Side-chain substitutions in a minibinder against a YafQ family toxin

The starting design was an 85-residue minibinder that laid two helices and the loop between them against its target, a bacterial YafQ family toxin from a type II toxin-antitoxin system.

Target sequence: MLNLNWSSKYKKDFKNCIKRNYDLSLIETVINTLRIPEPLPAKYYNHLLQGDYKGCQECHIAPDWLLIYQVFDNELYLIRTGTHSDLFE

Starting design: QSLEFKVSIAFGLLWIFQRDDEHPGEDFDNEEDYLRVVRYLYRVLLFLRRKYPDDPEVRKILRETLKFRKKSKKFRRVLRKVIAE

A model of the two together, with the target as the first chain:
């Protein structure tokens, strides 16, 4: 399984998810699935990002709840999480 | 697995609370938001203590949280409210 690595921005984003009363079991499931170095199930709609997040991937935890991550050197880097507005606007 | 994820959450949230003590108002808009996040941390720590009491990282996060509880008046006051729920 991949090792977890949290960015400082992700920590703040996660705290915001708690404040919004999101169902945190959903993001736990996605992250645990991502730690297995196998293709992510299609229901998470993962894809490569461009621009400011070049080299990262995005997946969908729930409607309007995104996770931006990167897999590198046996690490799962958790970059950002939140709404499309939080992450791109 | 659940242990590693919840330990990483607990350390991450403790870091946020430590930051808030140093820079009040940057990470939390009001006391209700602060209380919600304290409640979540408390529930994670109760789960970890119950399920993995002998795990070295669990022992560490419990110890570090107790140290912060002694240092921070704000965290201690809010945690007391959460425990009383």
């Amino acid at each position: 399984m991949l090792n977890l690595n949290w960015s400082s921005k992700y920590k703040k984003d996660f705290k915001n998810c708690i404040k919004r009363n999101y169902d945190l079991s959903l993001i736990e499931t996605v992250i645990n699935t991502l730690r297995i170095p196998e293709p992510l199930p299609a229901k998470y709609y993962n894809h490569l990002l461009q621009g400011d997040y070049k080299g990262c991937q995005e997946c969908h935890i729930a409607p309007d709840w995104l996770l931006i991550y990167q897999v590198f050197d046996n690490e799962l880097y958790l970059i950002r999480t939140g709404t499309h507005s939080d992450l791109f606007e | 697995q659940s242990l590693e994820f919840k330990v990483s959450i607990a350390f991450g949230l403790l870091w946020i609370f430590q930051r808030d003590d140093e820079h009040p108002g940057e990470d939390f808009d009001n006391e209700e938001d602060y209380l919600r996040v304290v409640r979540y941390l408390y529930r994670v720590l109760l789960f970890l203590r119950r399920k993995y009491p002998d795990d070295p990282e669990v022992r560490k996060i419990l110890r570090e949280t107790l140290k912060f509880r002694k240092k921070s008046k704000k965290f201690r006051r809010v945690l007391r409210k959460v425990i009383a729920e």

All structures and outcomes here were computed, with changes in binding judged by the score of a predicted interface and never measured at the bench.

The binder's first helix supplied much of the contact. Its F5, S8, I9 and L13 covered a largely hydrophobic surface that included target W6, F14, I18 and I31, while its E4 and K6 formed salt bridges with target R35 and E28. The end of that helix and the following loop ran past the target's lysines K11, K12, K15 and K19. From the second helix, binder D33 and R36 met target K19, and binder V37 and Y40 closed over target I18.

The first trial was G12Y, at a glycine in the first helix that only grazed target K11. The variant came out behind the starting design in the prediction and could not be placed on the target with confidence. Probably the helix lay too close to the target here to admit a tyrosine ring.

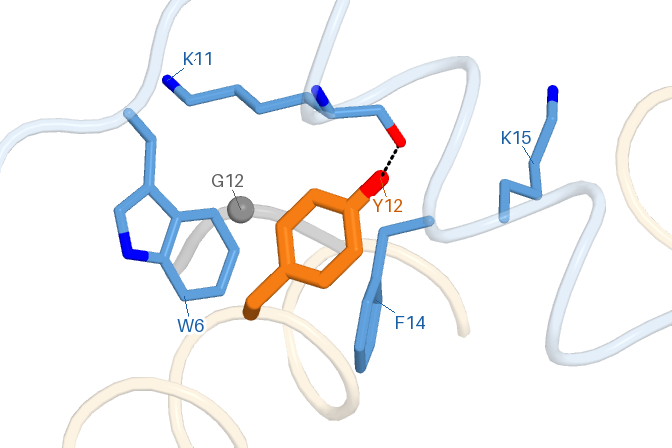
G12Y beside target W6, K11, F14 and K15, with the old side chain in gray, the new one in orange and target residues in blue. In every panel, a dashed line is a polar contact in that particular model; the description keeps to bonds found in a majority of the models.

In the second helix, Y40M replaced a tyrosine that rested on target I18 and L24. This was inferior by the score, and no reliable pose emerged. Methionine is hydrophobic too, but its flexible chain may have been a poor substitute for a broad, rigid ring.

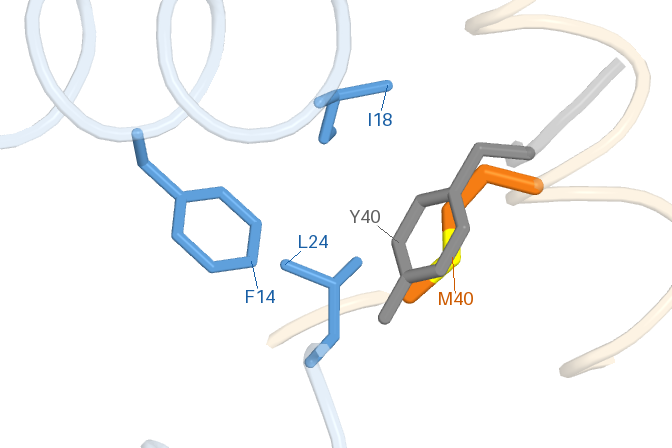
Y40M with target F14, I18 and L24.

Y40F took only the hydroxyl from that same tyrosine. The substitution was predicted to be tolerated, with no real gain, so the starting design remained the running best. Phenylalanine kept the contacts with target I18 and L24, which, set beside the methionine result, suggests that the ring mattered and the hydroxyl was dispensable.

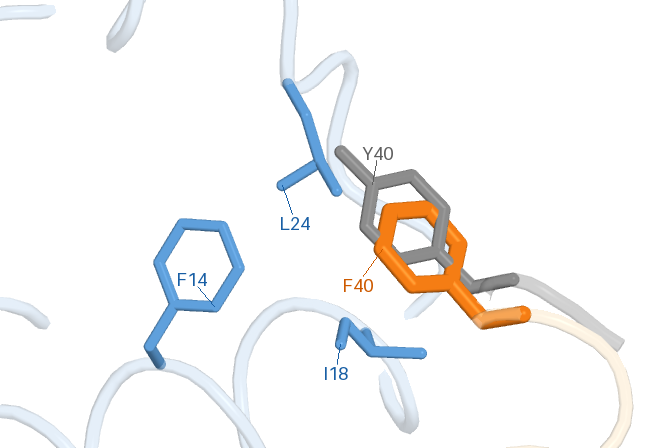
Y40F with target F14, I18 and L24.

Next came L13W, at a leucine in the first helix that leaned against target I18. It was predicted to be damaging. The complex had no dependable arrangement to inspect, but an indole is much larger than a leucine side chain and could have crowded the middle of the interface.

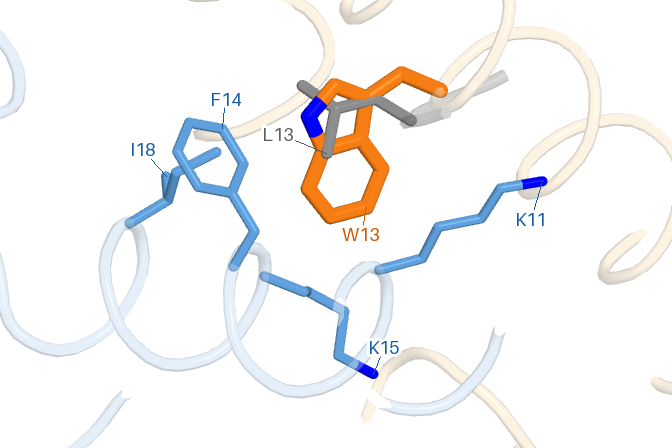
L13W among target K11, F14, K15 and I18.

S8V changed a binder serine in the first helix that both touched target W6 and hydrogen-bonded to it. The variant came out level with the running best and was not kept. Valine lost the hydrogen bond but still lay against the tryptophan, so either the bond contributed little or the added nonpolar surface made up for it.

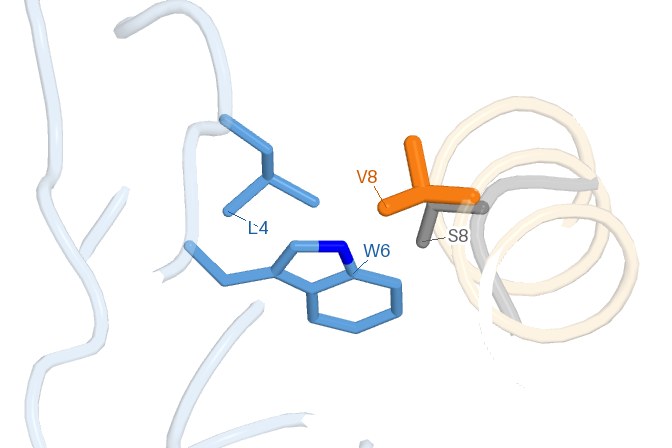
S8V next to target L4 and W6.

At the end of the first helix, R19Y replaced an arginine whose positive charge sat near that of target K12. By the score it was neither superior nor inferior, and the arginine stayed. The tyrosine settled against target K12, as did binder W15 and D27, yet neither these contacts nor the removal of an apparent repulsion translated into a gain.

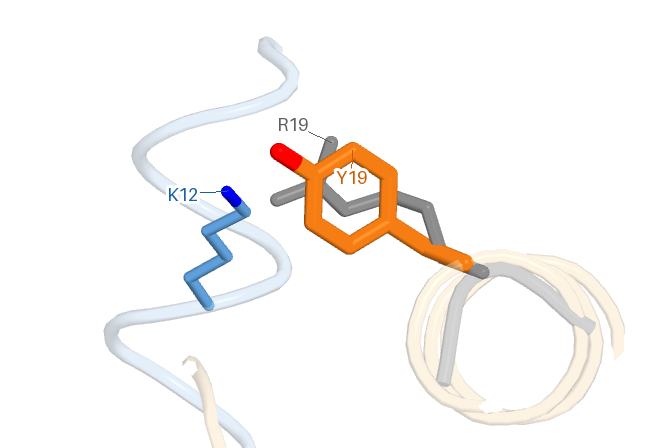
R19Y alongside target K12.

A turn earlier, I16M altered an isoleucine in contact with target K11. This variant fell behind in the prediction, and its position on the target became uncertain. The branched, fairly rigid isoleucine may have supported the lysine's aliphatic stem better than methionine could.

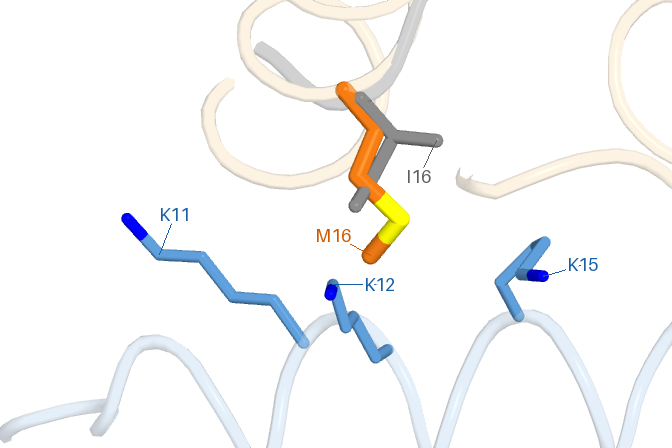
I16M with target K11, K12 and K15.

I9E put a glutamate in place of the first-helix isoleucine that sat on target W6 and F14. It came out far ahead in the prediction and became the running best. The glutamate touched the same two rings, while binder L13 gained contact with target F14 and binder W15 with target S8 and K12. The helix seems to have seated more closely, although the contacts do not explain why a charged residue should suit this aromatic site so well.

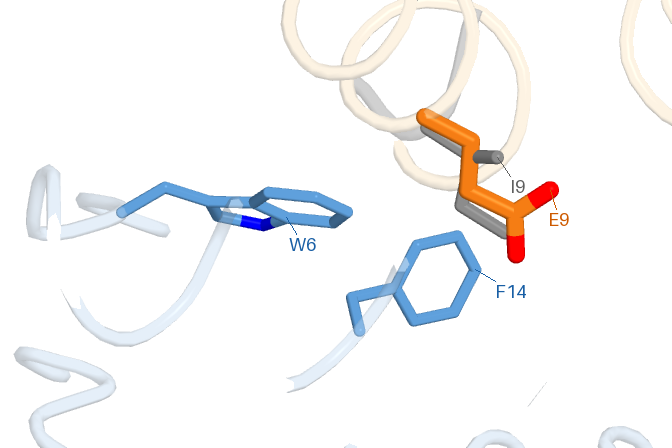
I9E against target W6 and F14.

On that new background, E9F exchanged the glutamate lying on target W6 and F14 for phenylalanine. The result was far inferior by the score, with no trustworthy pose. An aromatic neighborhood does not always have room for another ring, and bulk, loss of the carboxylate or both may have been responsible.

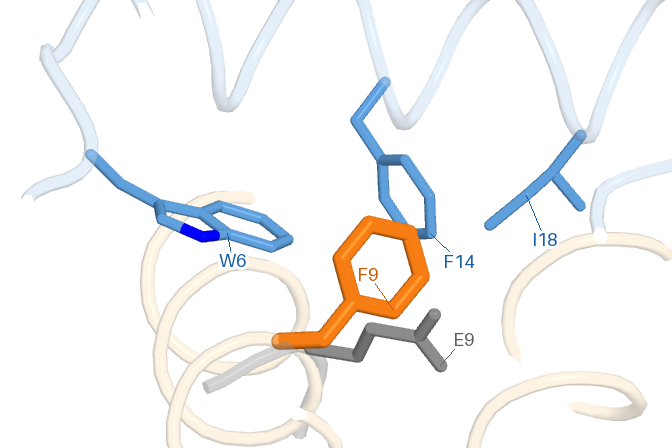
E9F laid onto the earlier design's pose, with target W6, F14 and I18.

L48I concerned a second-helix leucine that had no consistent contact with the target. It was predicted to be neutral and was not carried forward. Isoleucine made no lasting contact either, as one would expect of a conservative change away from the interface.

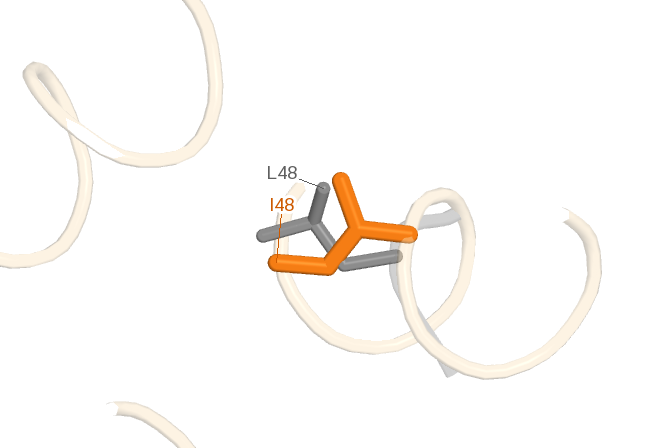
L48I, with no target residue near enough to be drawn.

E9N returned to the glutamate on target W6 and F14, substituting a shorter, uncharged amide. This was predicted to be severely damaging. Asparagine touched target F14 but no longer W6, and the contacts of binder L13 with target F14 and binder W15 with target K12 disappeared. New ones formed near the binder's N terminus, from its Q1, S2 and F5 to target M1, E28 and F14 respectively. That pattern suggests a helix that had shifted toward one end at the expense of its middle.

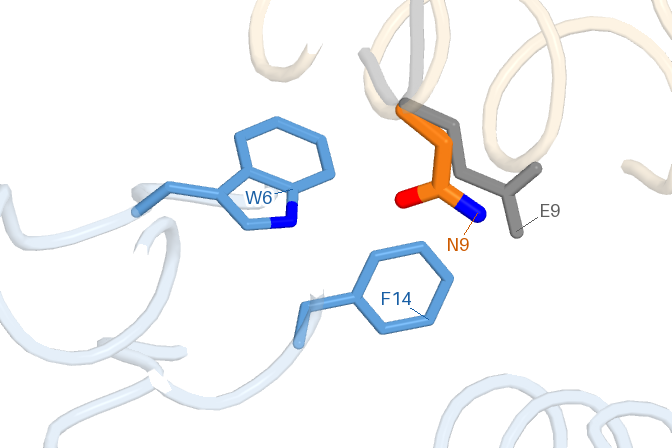
E9N with target W6 and F14.

In the second helix, R36I removed an arginine that donated a hydrogen bond to the backbone of target K19. The prediction hardly moved, and the running best stood. Isoleucine only brushed target I18 and K19, so the hydrogen bond was probably not a major support.

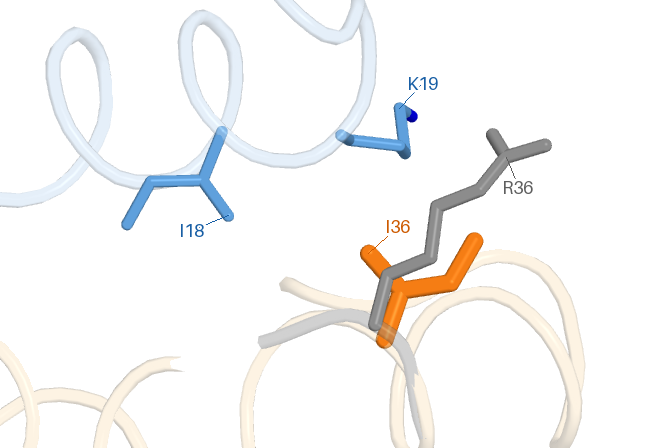
R36I near target I18 and K19.

R19A cut the arginine beside target K12 back to a methyl group. The variant came out behind the running best in the prediction. Alanine removed the like-charge pairing but kept no regular contact with the target. Since tyrosine had been tolerated here on the earlier background, a side chain large enough to reach the lysine may have mattered more than its charge.

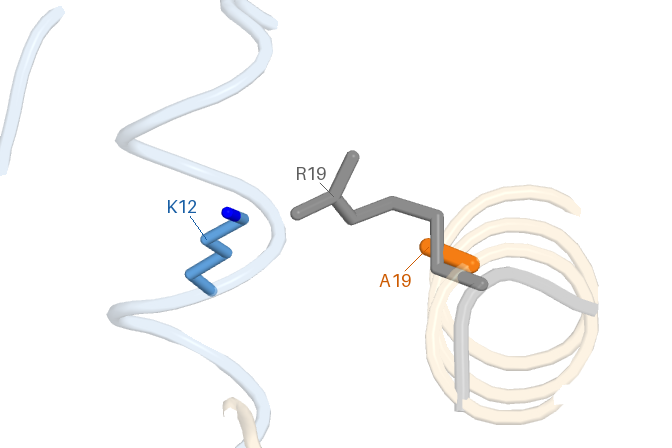
R19A alongside target K12.

G12S gave a small polar side chain to the glycine that just skimmed target K11. It was predicted to be advantageous and joined I9E in the running best. Serine nestled against target W6 and K11, and binder F5 picked up a contact with target L4. A likely reading is that there was a small gap here, which glycine left empty and tyrosine overfilled.

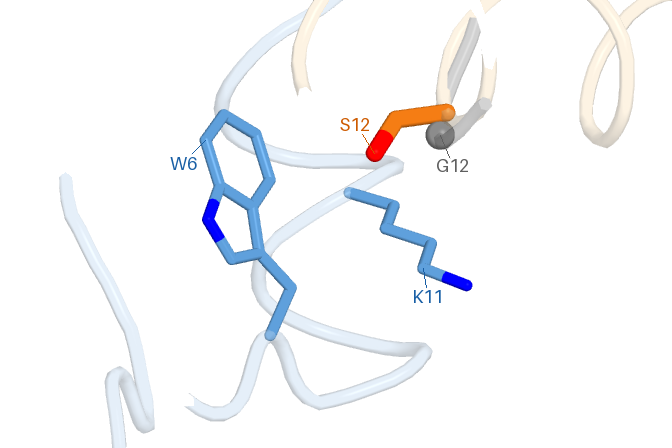
G12S with target W6 and K11.

D33Q replaced the second-helix aspartate that lay against target K19 with a longer, neutral residue. It came out far behind in the prediction, leaving the binder without a well-defined placement. The aspartate had formed a salt bridge with that lysine in the starting design, and although the running best showed only packing, its negative charge may still have been important beside this lysine-rich stretch.

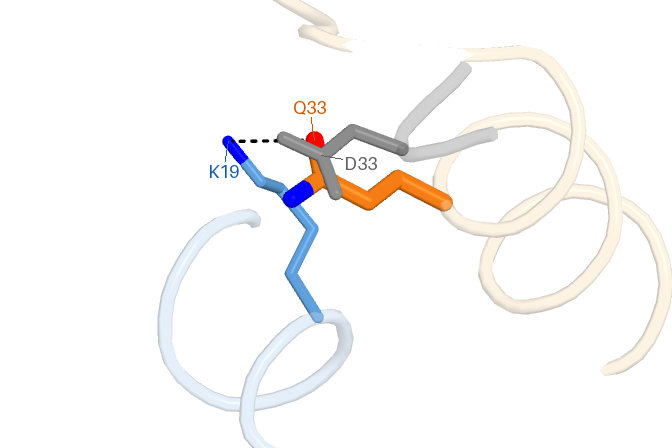
D33Q next to target K19.

Near the start of the first helix, F5Y added a hydroxyl to a ring that touched target L4, E28, I31 and N32. The variant was far superior by the score and became the running best. Tyrosine kept target E28 and I31 but traded L4 and N32 for W6, and binder S8 regained its hydrogen bond to that tryptophan. The hydroxyl had no evident hydrogen-bond partner, so the benefit may have come from a repositioned ring and a better fit around target W6.

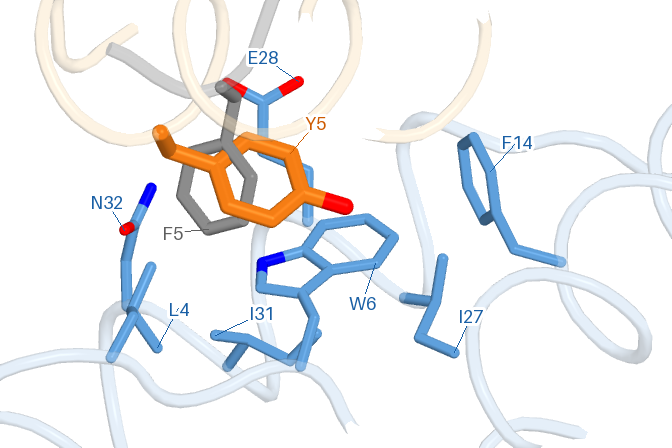
F5Y among target L4, W6, F14, I27, E28, I31 and N32.

E9D removed one methylene from the glutamate, which still rested on target W6 and F14 and now lay near the like charge of target E28. The substitution was predicted to be highly damaging, and no convincing complex resulted. Negative charge alone was evidently insufficient. Taken with isoleucine, phenylalanine and asparagine, this suggests that the site favored a carboxylate at glutamate's particular reach, though the shorter aspartate and asparagine are also poorer helix formers.

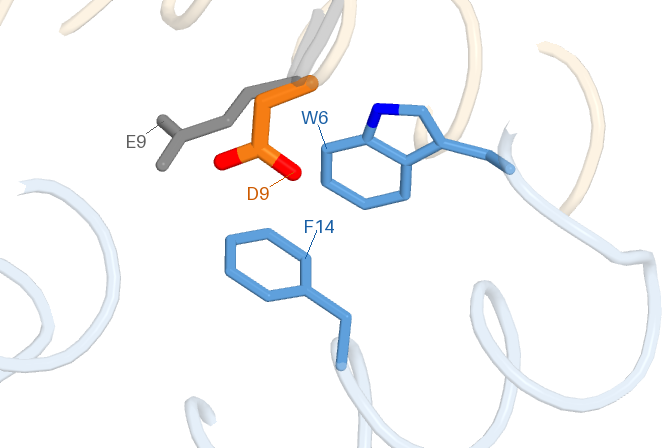
E9D laid onto the earlier design's pose, with target W6 and F14.

The best design overall carried F5Y, I9E and G12S, all on one face of the first helix. It came out far ahead of the starting design in the prediction, with a confidently modelled interface.

Final design: QSLEYKVSEAFSLLWIFQRDDEHPGEDFDNEEDYLRVVRYLYRVLLFLRRKYPDDPEVRKILRETLKFRKKSKKFRRVLRKVIAE

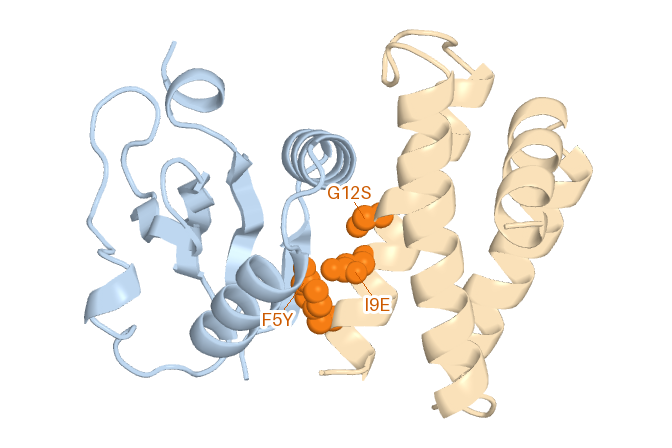
The whole final complex, with the target in pale blue, the binder in pale orange and the side chains changed by F5Y, I9E and G12S as orange spheres.

What the predictions favor against this target is a helix closely fitted around its W6 and F14. On the binder, that means tyrosine at position 5, reaching from target W6 to E28 and I31, glutamate at 9 across both aromatic rings, and a small residue such as serine at 12. Branched aliphatic residues at 13 and 16 and an aromatic ring at 40, either tyrosine or phenylalanine, extend the packing over target K11, I18 and L24. Along the target's lysines, the predictions prefer aspartate at binder position 33 and a sizeable side chain at 19, while binder positions 8, 36 and 48 each accepted the one alternative tried.

The changes to avoid, by the same predictions, are large rings at binder positions 9, 12 and 13, a shortened side chain at 9 or 19, methionine at 16 or 40, and glutamine in place of the acid at 33. Position 9 deserves the most care, since even the closely related aspartate was predicted to be a very poor stand-in for its glutamate.